The site on 4-hydroxybenzoyl-CoA thioesterase posed a mixed chemical problem, with nonpolar, proline-rich loops lying among exposed backbone groups and positively charged side chains. A 118-residue nanobody was varied against it, and each round was compared with the parent sequence, meaning the best design up to that point. All structures and binding outcomes were computed, and none was measured.

Target sequence: MTERLDAYRDRLRGFLPDLLGVRLLEVSPERVTAELEVRRELCTVPGILHGGAIMAFADTLGAVATVATIPPGAGTTTIESKSNFFAPGREGTVVRGETTPLHKGRRTMTWQTRVTDPDGRLLAVVTQTQLISPPEGP

Starting nanobody: QWQLVESGGGLVQAGGSLRLSCTASGFTLSNYHAGWYRQTAGNEREWVAFITTDDIIWYADSVKGRFTISRDNAKNTVYLQMNSLKPEDTAVYYCAAKDVGNPFEYHWGQGTPVTVSS

Predicted complex (target, then binder):
Amino acid sequence: MTERLDAYRDRLRGFLPDLLGVRLLEVSPERVTAELEVRRELCTVPGILHGGAIMAFADTLGAVATVATIPPGAGTTTIESKSNFFAPGREGTVVRGETTPLHKGRRTMTWQTRVTDPDGRLLAVVTQTQLISPPEGP
Amino acid sequence: QWQLVESGGGLVQAGGSLRLSCTASGFTLSNYHAGWYRQTAGNEREWVAFITTDDIIWYADSVKGRFTISRDNAKNTVYLQMNSLKPEDTAVYYCAAKDVGNPFEYHWGQGTPVTVSS
């Protein structure tokens, strides 16, 4: 399972998800899970996980879920993302994201990501819609 | 060993129909997304159709309305029904399976040639 995720890690290397330290745990068309260490650099004052970092974490997971589903060579672009923030993520902890589908169609897919702390407390919920462009010809 | 084997290709007159089959052995195809590609001499493989594990389907514009992809999980097989065939559909047709764990790499079949005569 974990060895099979190297293709995703290699594609993300050197980009924002890698910079954040997103660690993918499970990828399937129905579920993506990952962890994010709440390093000081990801925090806002007074040392809680920045809402923007949560948004970037969730966006990564929704994009991964979409790539796991669509034809190779198809394009995807986020066209909407909404976040609700419920509780702080504390510096030094590891948060978990779990992404599941709300809608999977040929032109759009909408994903929900739940972000939780180590105790299972819900920190945020993000919904996002990905627009899908089918593979172009040669 | 993991194999995809295409069958059903051949020579057909324009306007005719063929049904291609692709049978998997060594793995359970229903756990993979599947697709069909085609290739003419001197050109790159062209995507034709794709079906997900939960039956979301895409077609290339050039075949939409004429071709139908389907799967029969009990037979570990994916199909391409090709109707209203044109000479420009002449190609070697390849079956492909997409591993969710490596979304950038297909497992490919050997190909089955299709010739559509005028």

Numbering is sequential along each chain rather than by an antibody scheme, and residues belong to the binder unless assigned to the target.

In round 1, the model suggested that changing His33 to Asn, Asn102 to Asp and Phe104 to Leu left affinity far lower than before. In the parent sequence, His33 in CDR1 hydrogen-bonded to the backbone of target Ala68. In CDR3, Phe104 lay against target Ala7, Arg11 and Val67, while Asn102 only grazed the surface. The variant could not be placed reliably, so its contacts offered no explanation.

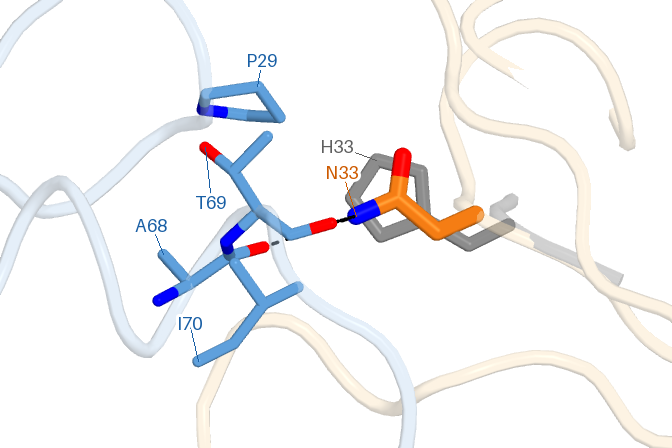
His33 to Asn near target Ala68 and Thr69, with the old side chain gray, the new one orange and target residues blue. These views use one predicted model apiece and draw its polar contacts as dashes; the discussion ignores those that don't recur across predictions.

In round 2, the predicted consequence of Phe50 to Asn, Ile56 to Thr and Tyr106 to Arg was greatly weakened binding. In CDR2, Phe50 had covered target Ile70, Pro71 and Pro72, and Ile56 had met target Lys104 and Arg106. Tyr106 in CDR3 had rested on target Pro72. No dependable complex emerged, perhaps because more polar side chains suited these packing roles poorly.

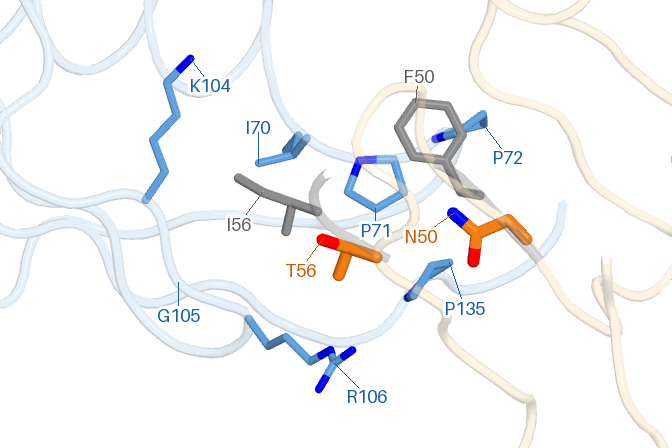
Phe50 to Asn and Ile56 to Thr, with target Ile70 through Pro72 and Lys104 through Arg106.

For His33 to Asn, Phe50 to Leu and Thr52 to Leu in round 3, the computed binding outcome was a large loss. Thr52 had only brushed target Thr69. Leucine may have been a poor substitute for the Phe50 ring against the target prolines, but the variant's placement was too uncertain to tell.

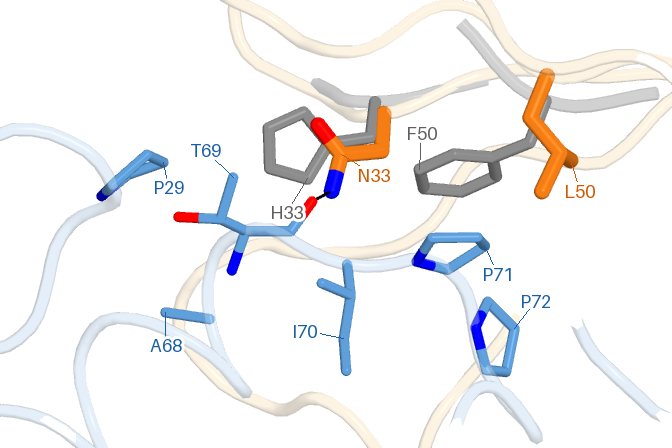
Phe50 to Leu and His33 to Asn, with target Ala68 through Pro72.

The round 4 binder, with Asp54 to Ile, Phe104 to Leu and Tyr106 to Phe, was a much weaker predicted hit than the parent sequence. It lacked the CDR2 carboxylate that had formed a salt bridge with target Lys104, a plausible cost, although no reliable structure was obtained.

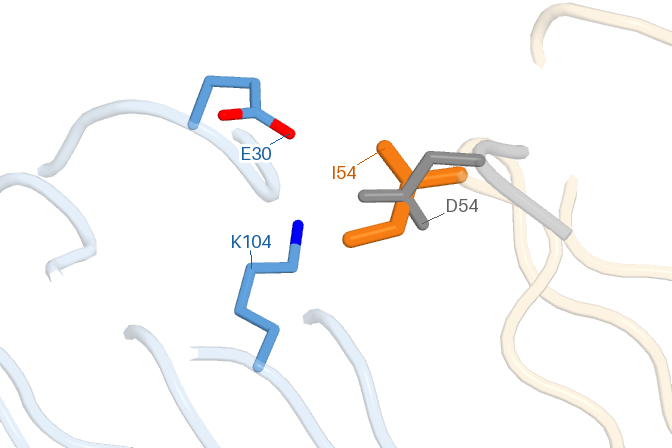
Asp54 to Ile, overlaid on the parent's pose, with target Glu30 and Lys104.

In round 5, modelling suggested that Val100 to Pro, Pro103 to Leu and Phe104 to Leu raised affinity, and all three were carried forward. Pro100 kept the backbone hydrogen bond to target Tyr8 and the contact with target Pro29, possibly while stiffening CDR3. Leu103 met target Ala7 and Tyr8 rather than Tyr8 and Val67, and Leu104 retained only target Ala7. Asn102 settled against target Arg4, while Lys98 lost its hydrogen bonds to the target backbone at Val67 and Ile70.

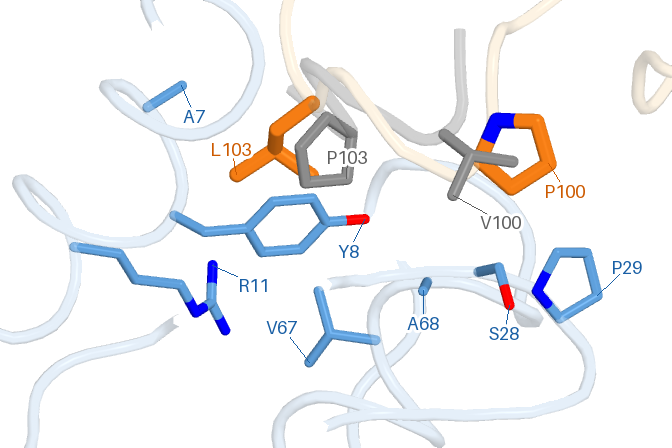
Val100 to Pro and Pro103 to Leu, with target Ala7, Tyr8, Pro29 and Val67.

In round 6, Asn31 to Thr, Asp99 to Ser and Asn102 to Asp resulted in sharply weakened predicted binding. Ser99 offered target Arg4 a hydrogen bond in place of a salt bridge, and Asp102 touched that arginine without replacing the ion pair. Pro100 also lost its bond to target Tyr8. Position 31 made no lasting contact in either form.

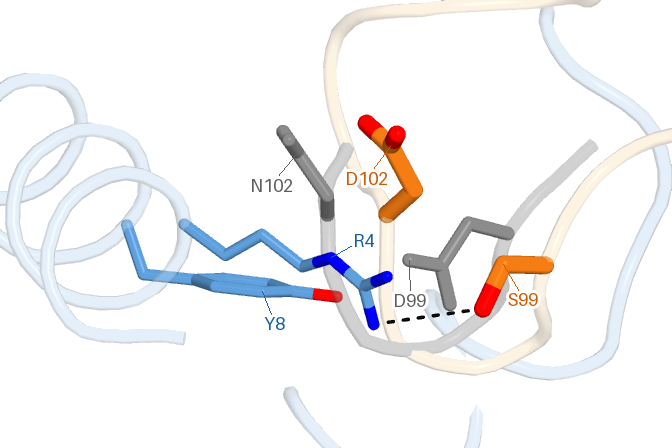
Asn102 to Asp and Asp99 to Ser, with target Arg4 and Tyr8.

The modelled outcome of round 7, with Phe50 to Trp, Trp58 to Leu and Asp99 to Glu, was a heavy loss. Trp58 in CDR2 had spanned target Ile70, Pro71, Met109 and neighbouring residues while hydrogen-bonding to the backbone of target Arg106. A leucine side chain has neither that reach nor that donor, though without a credible complex the cause remained open.

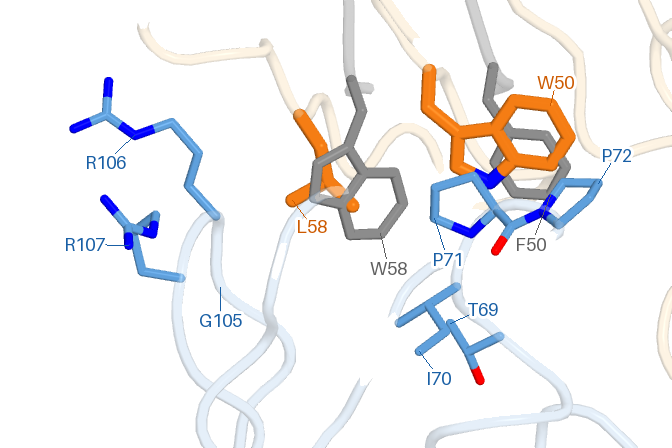
Trp58 to Leu and Phe50 to Trp, with target Ile70, Pro71 and Arg106.

With Asp99 to Tyr, Leu104 to Ile and Tyr106 to Phe, the round 8 binder was expected to be far weaker than its parent. Tyr99 lay against target Arg4 but could not pair with its charge, again suggesting a need for the salt bridge. Ile104 scarcely reached target Ala7, whereas Phe106 stayed on target Pro72.

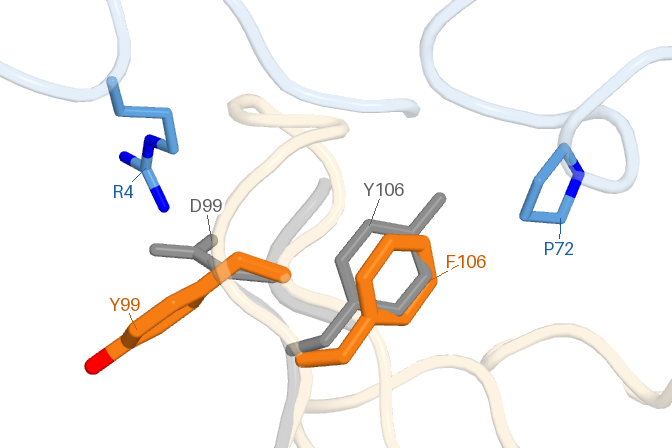
Asp99 to Tyr and Tyr106 to Phe, with target Arg4 and Pro72.

In round 9, the model indicated that Lys98 to Arg, Pro100 to Val and Leu104 to Tyr lowered affinity. Arg98 traded packing on target Pro72 for hydrogen bonds to the target backbone at Ala68 and Ile70, Val100 regained target Ser28, and Tyr104 remained on target Ala7. Losing proline's rigidity, or the Leu103 contact with target Ala7, may have outweighed the new bonds.

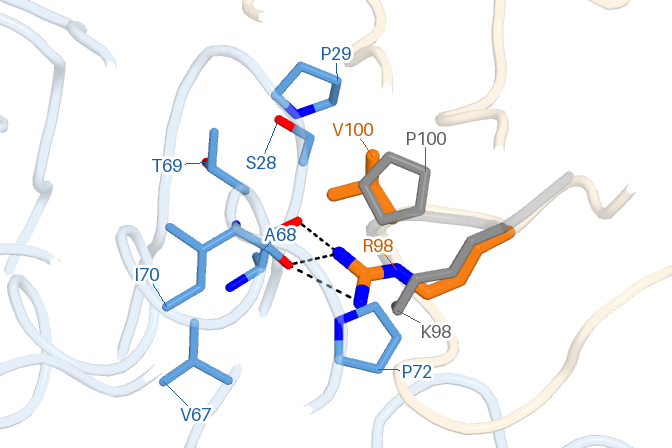
Pro100 to Val and Lys98 to Arg, with target Ser28, Pro29, Ala68 and Ile70.

The computed consequence of Thr52 to Asn, Lys98 to His and Gly101 to Thr in round 10 was strengthened binding, and this variant became the parent sequence. Asn52 turned simple packing on target Thr69 into a hydrogen bond to its backbone. Where glycine had hardly made contact, Thr101 hydrogen-bonded to target Arg4 and touched target Ser28. His98 stayed on target Pro72. The added polar bonds probably helped, although no change was tested alone.

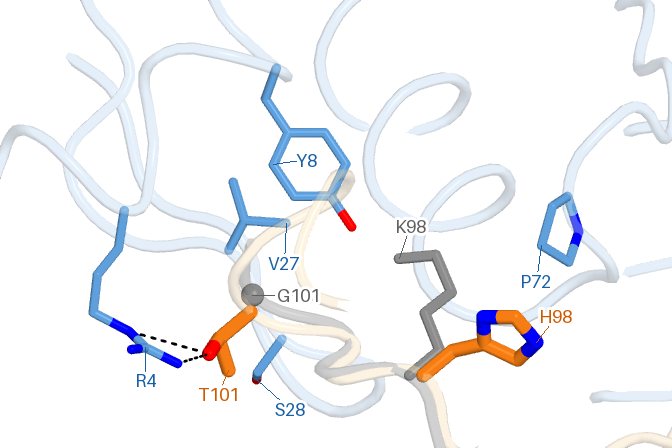
Gly101 to Thr and Lys98 to His, with target Arg4, Ser28 and Pro72.

For His33 to Val, His98 to Lys and Glu105 to Tyr in round 11, the predicted outcome was a loss. Val33 could not keep the hydrogen bond to target Ala68, and Tyr105 gave up a salt bridge with target Arg4. Lys98 bonded again to the backbone of target Val67 and Ile70, apparently without compensating.

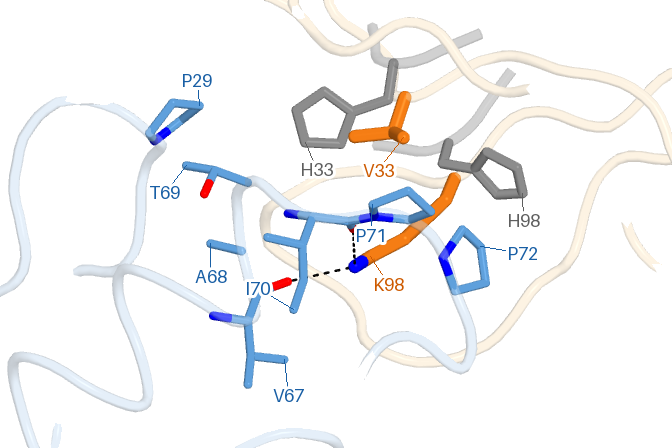
His33 to Val and His98 to Lys, with target Val67 through Pro72.

The round 12 binder, bearing Pro100 to Gln, Thr101 to Ile and Asn102 to His, was modelled as a much weaker hit. Gln100 and His102 preserved their predecessors' contacts. Ile101 lay against target Arg4, Leu5, Tyr8 and Val27 but lacked the hydroxyl that had bonded to the arginine, suggesting that wider nonpolar contact was no substitute.

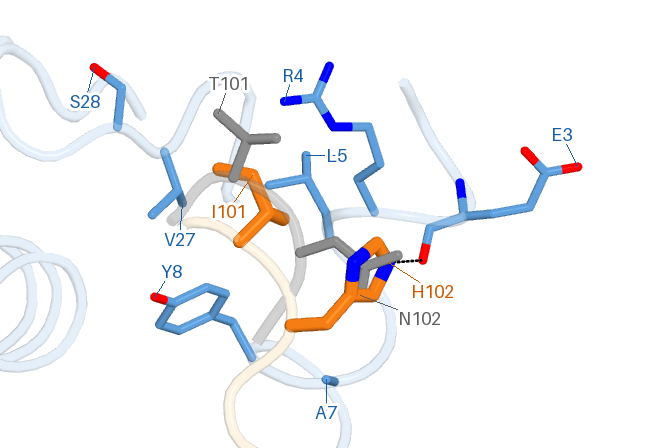
Thr101 to Ile and Asn102 to His, with target Arg4, Leu5, Tyr8 and Val27.

In round 13, the model suggested that Phe50 to His, Thr101 to Asp and Asn102 to Val left affinity far lower. Asp101 formed a salt bridge with target Arg4, which Val102 still touched. His50, however, kept target Pro71 while losing target Ile70 and Pro72, so poorer coverage of that loop may have outweighed the new ion pair.

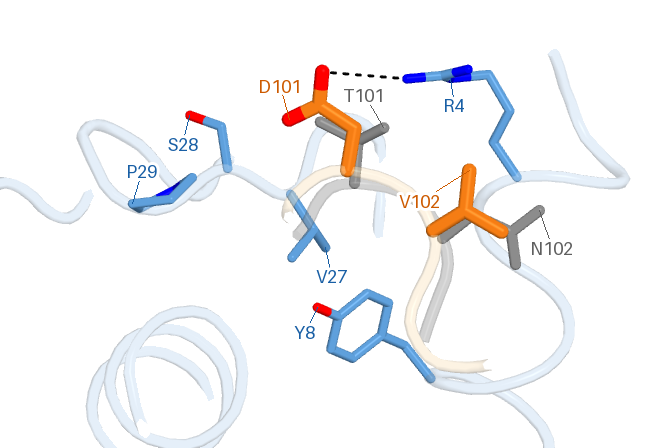
Thr101 to Asp and Asn102 to Val, with target Arg4, Tyr8 and Ser28.

In round 14, His33 to Asn, Ile57 to Thr and Leu104 to Asp led to strengthened predicted binding, and all were retained. Asn33 preserved the bond to the backbone of target Ala68, Thr57 remained marginal to target Arg106, and Asp104 still met target Ala7. Framework Trp47 gained contact with target Pro71, as did Pro100 with target Ala68. An acid may have suited the target's arginine-bearing helix, although Asp104 formed no salt bridge. Asn33 had also appeared in rounds 1 and 3, so those losses may have reflected its companions or the earlier parent.

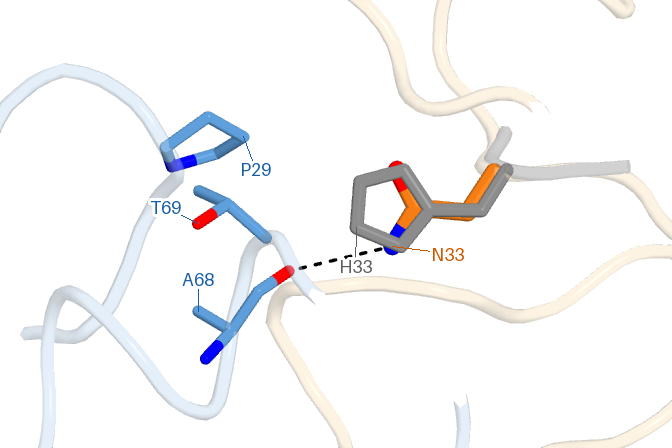
His33 to Asn, with target Pro29, Ala68 and Thr69.

The computed outcome for Phe50 to Leu, Ile56 to Thr and Thr57 to Asp in round 15 was a large loss. No trustworthy binding geometry was found. As in round 2, smaller side chains had replaced those covering target Ile70 through Pro72 and Lys104 through Arg106, which plausibly loosened CDR2.

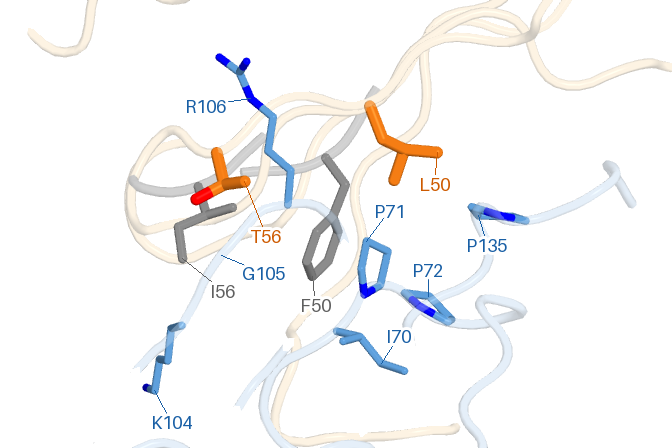
Phe50 to Leu and Ile56 to Thr, with target Pro71, Pro72, Lys104 and Arg106.

With His98 to Met, Asn102 to Trp and Asp104 to Leu, the round 16 binder was a far weaker predicted hit than the parent sequence. Met98 rested on target Pro72, and Leu104 lost steady contact. Trp102 spread over target Glu3 and Arg4, while Asp99 and Thr101 both lost their bonds to that arginine, possibly through crowding by the indole.

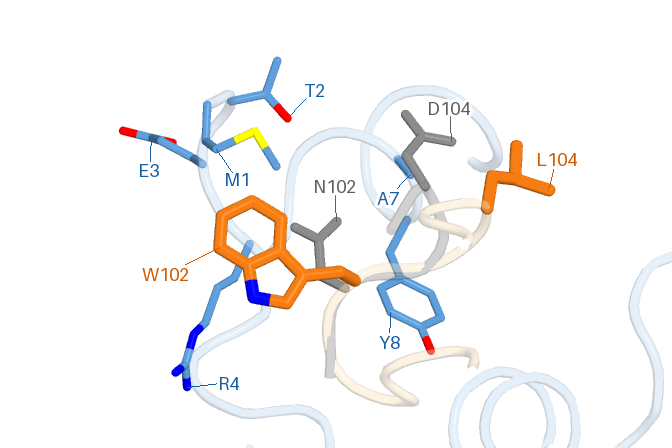
Asn102 to Trp and Asp104 to Leu, with target Glu3, Arg4 and Ala7.

The best design was that of round 14, which also carried the changes from rounds 5 and 10. Its interface was modelled with confidence, and it was predicted to bind far better than the starting nanobody.

Final sequence: QWQLVESGGGLVQAGGSLRLSCTASGFTLSNYNAGWYRQTAGNEREWVAFINTDDITWYADSVKGRFTISRDNAKNTVYLQMNSLKPEDTAVYYCAAHDPTNLDEYHWGQGTPVTVSS

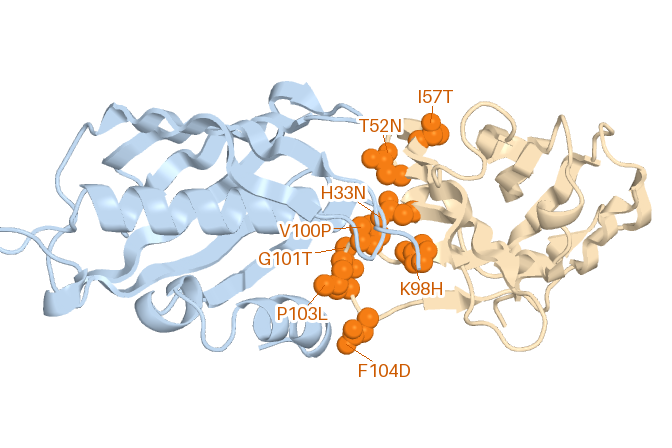
The final complex, with the target pale blue, the binder pale orange and side chains that differ from the start as orange spheres.

Overall, the predictions favored aromatic Phe50 and Trp58 over the target's loop from Ile70 to Pro72, flanked by Trp47 and Tyr106, with nonpolar Ile56 and acidic Asp54 at target Lys104. They favored hydrogen-bonding side chains at positions 33 and 52 for the backbone of target Ala68 and Thr69. In CDR3, they favored Pro100 and Leu103 beside target Tyr8, and a polar cluster of Asp99, Thr101, Asn102 and Glu105 around target Arg4. Although grouped changes left individual contributions uncertain, the predictions argued against replacing Phe50, Asp99 or Asn102, shrinking the CDR2 packing residues, or trading the bonds to target Arg4 for nonpolar bulk.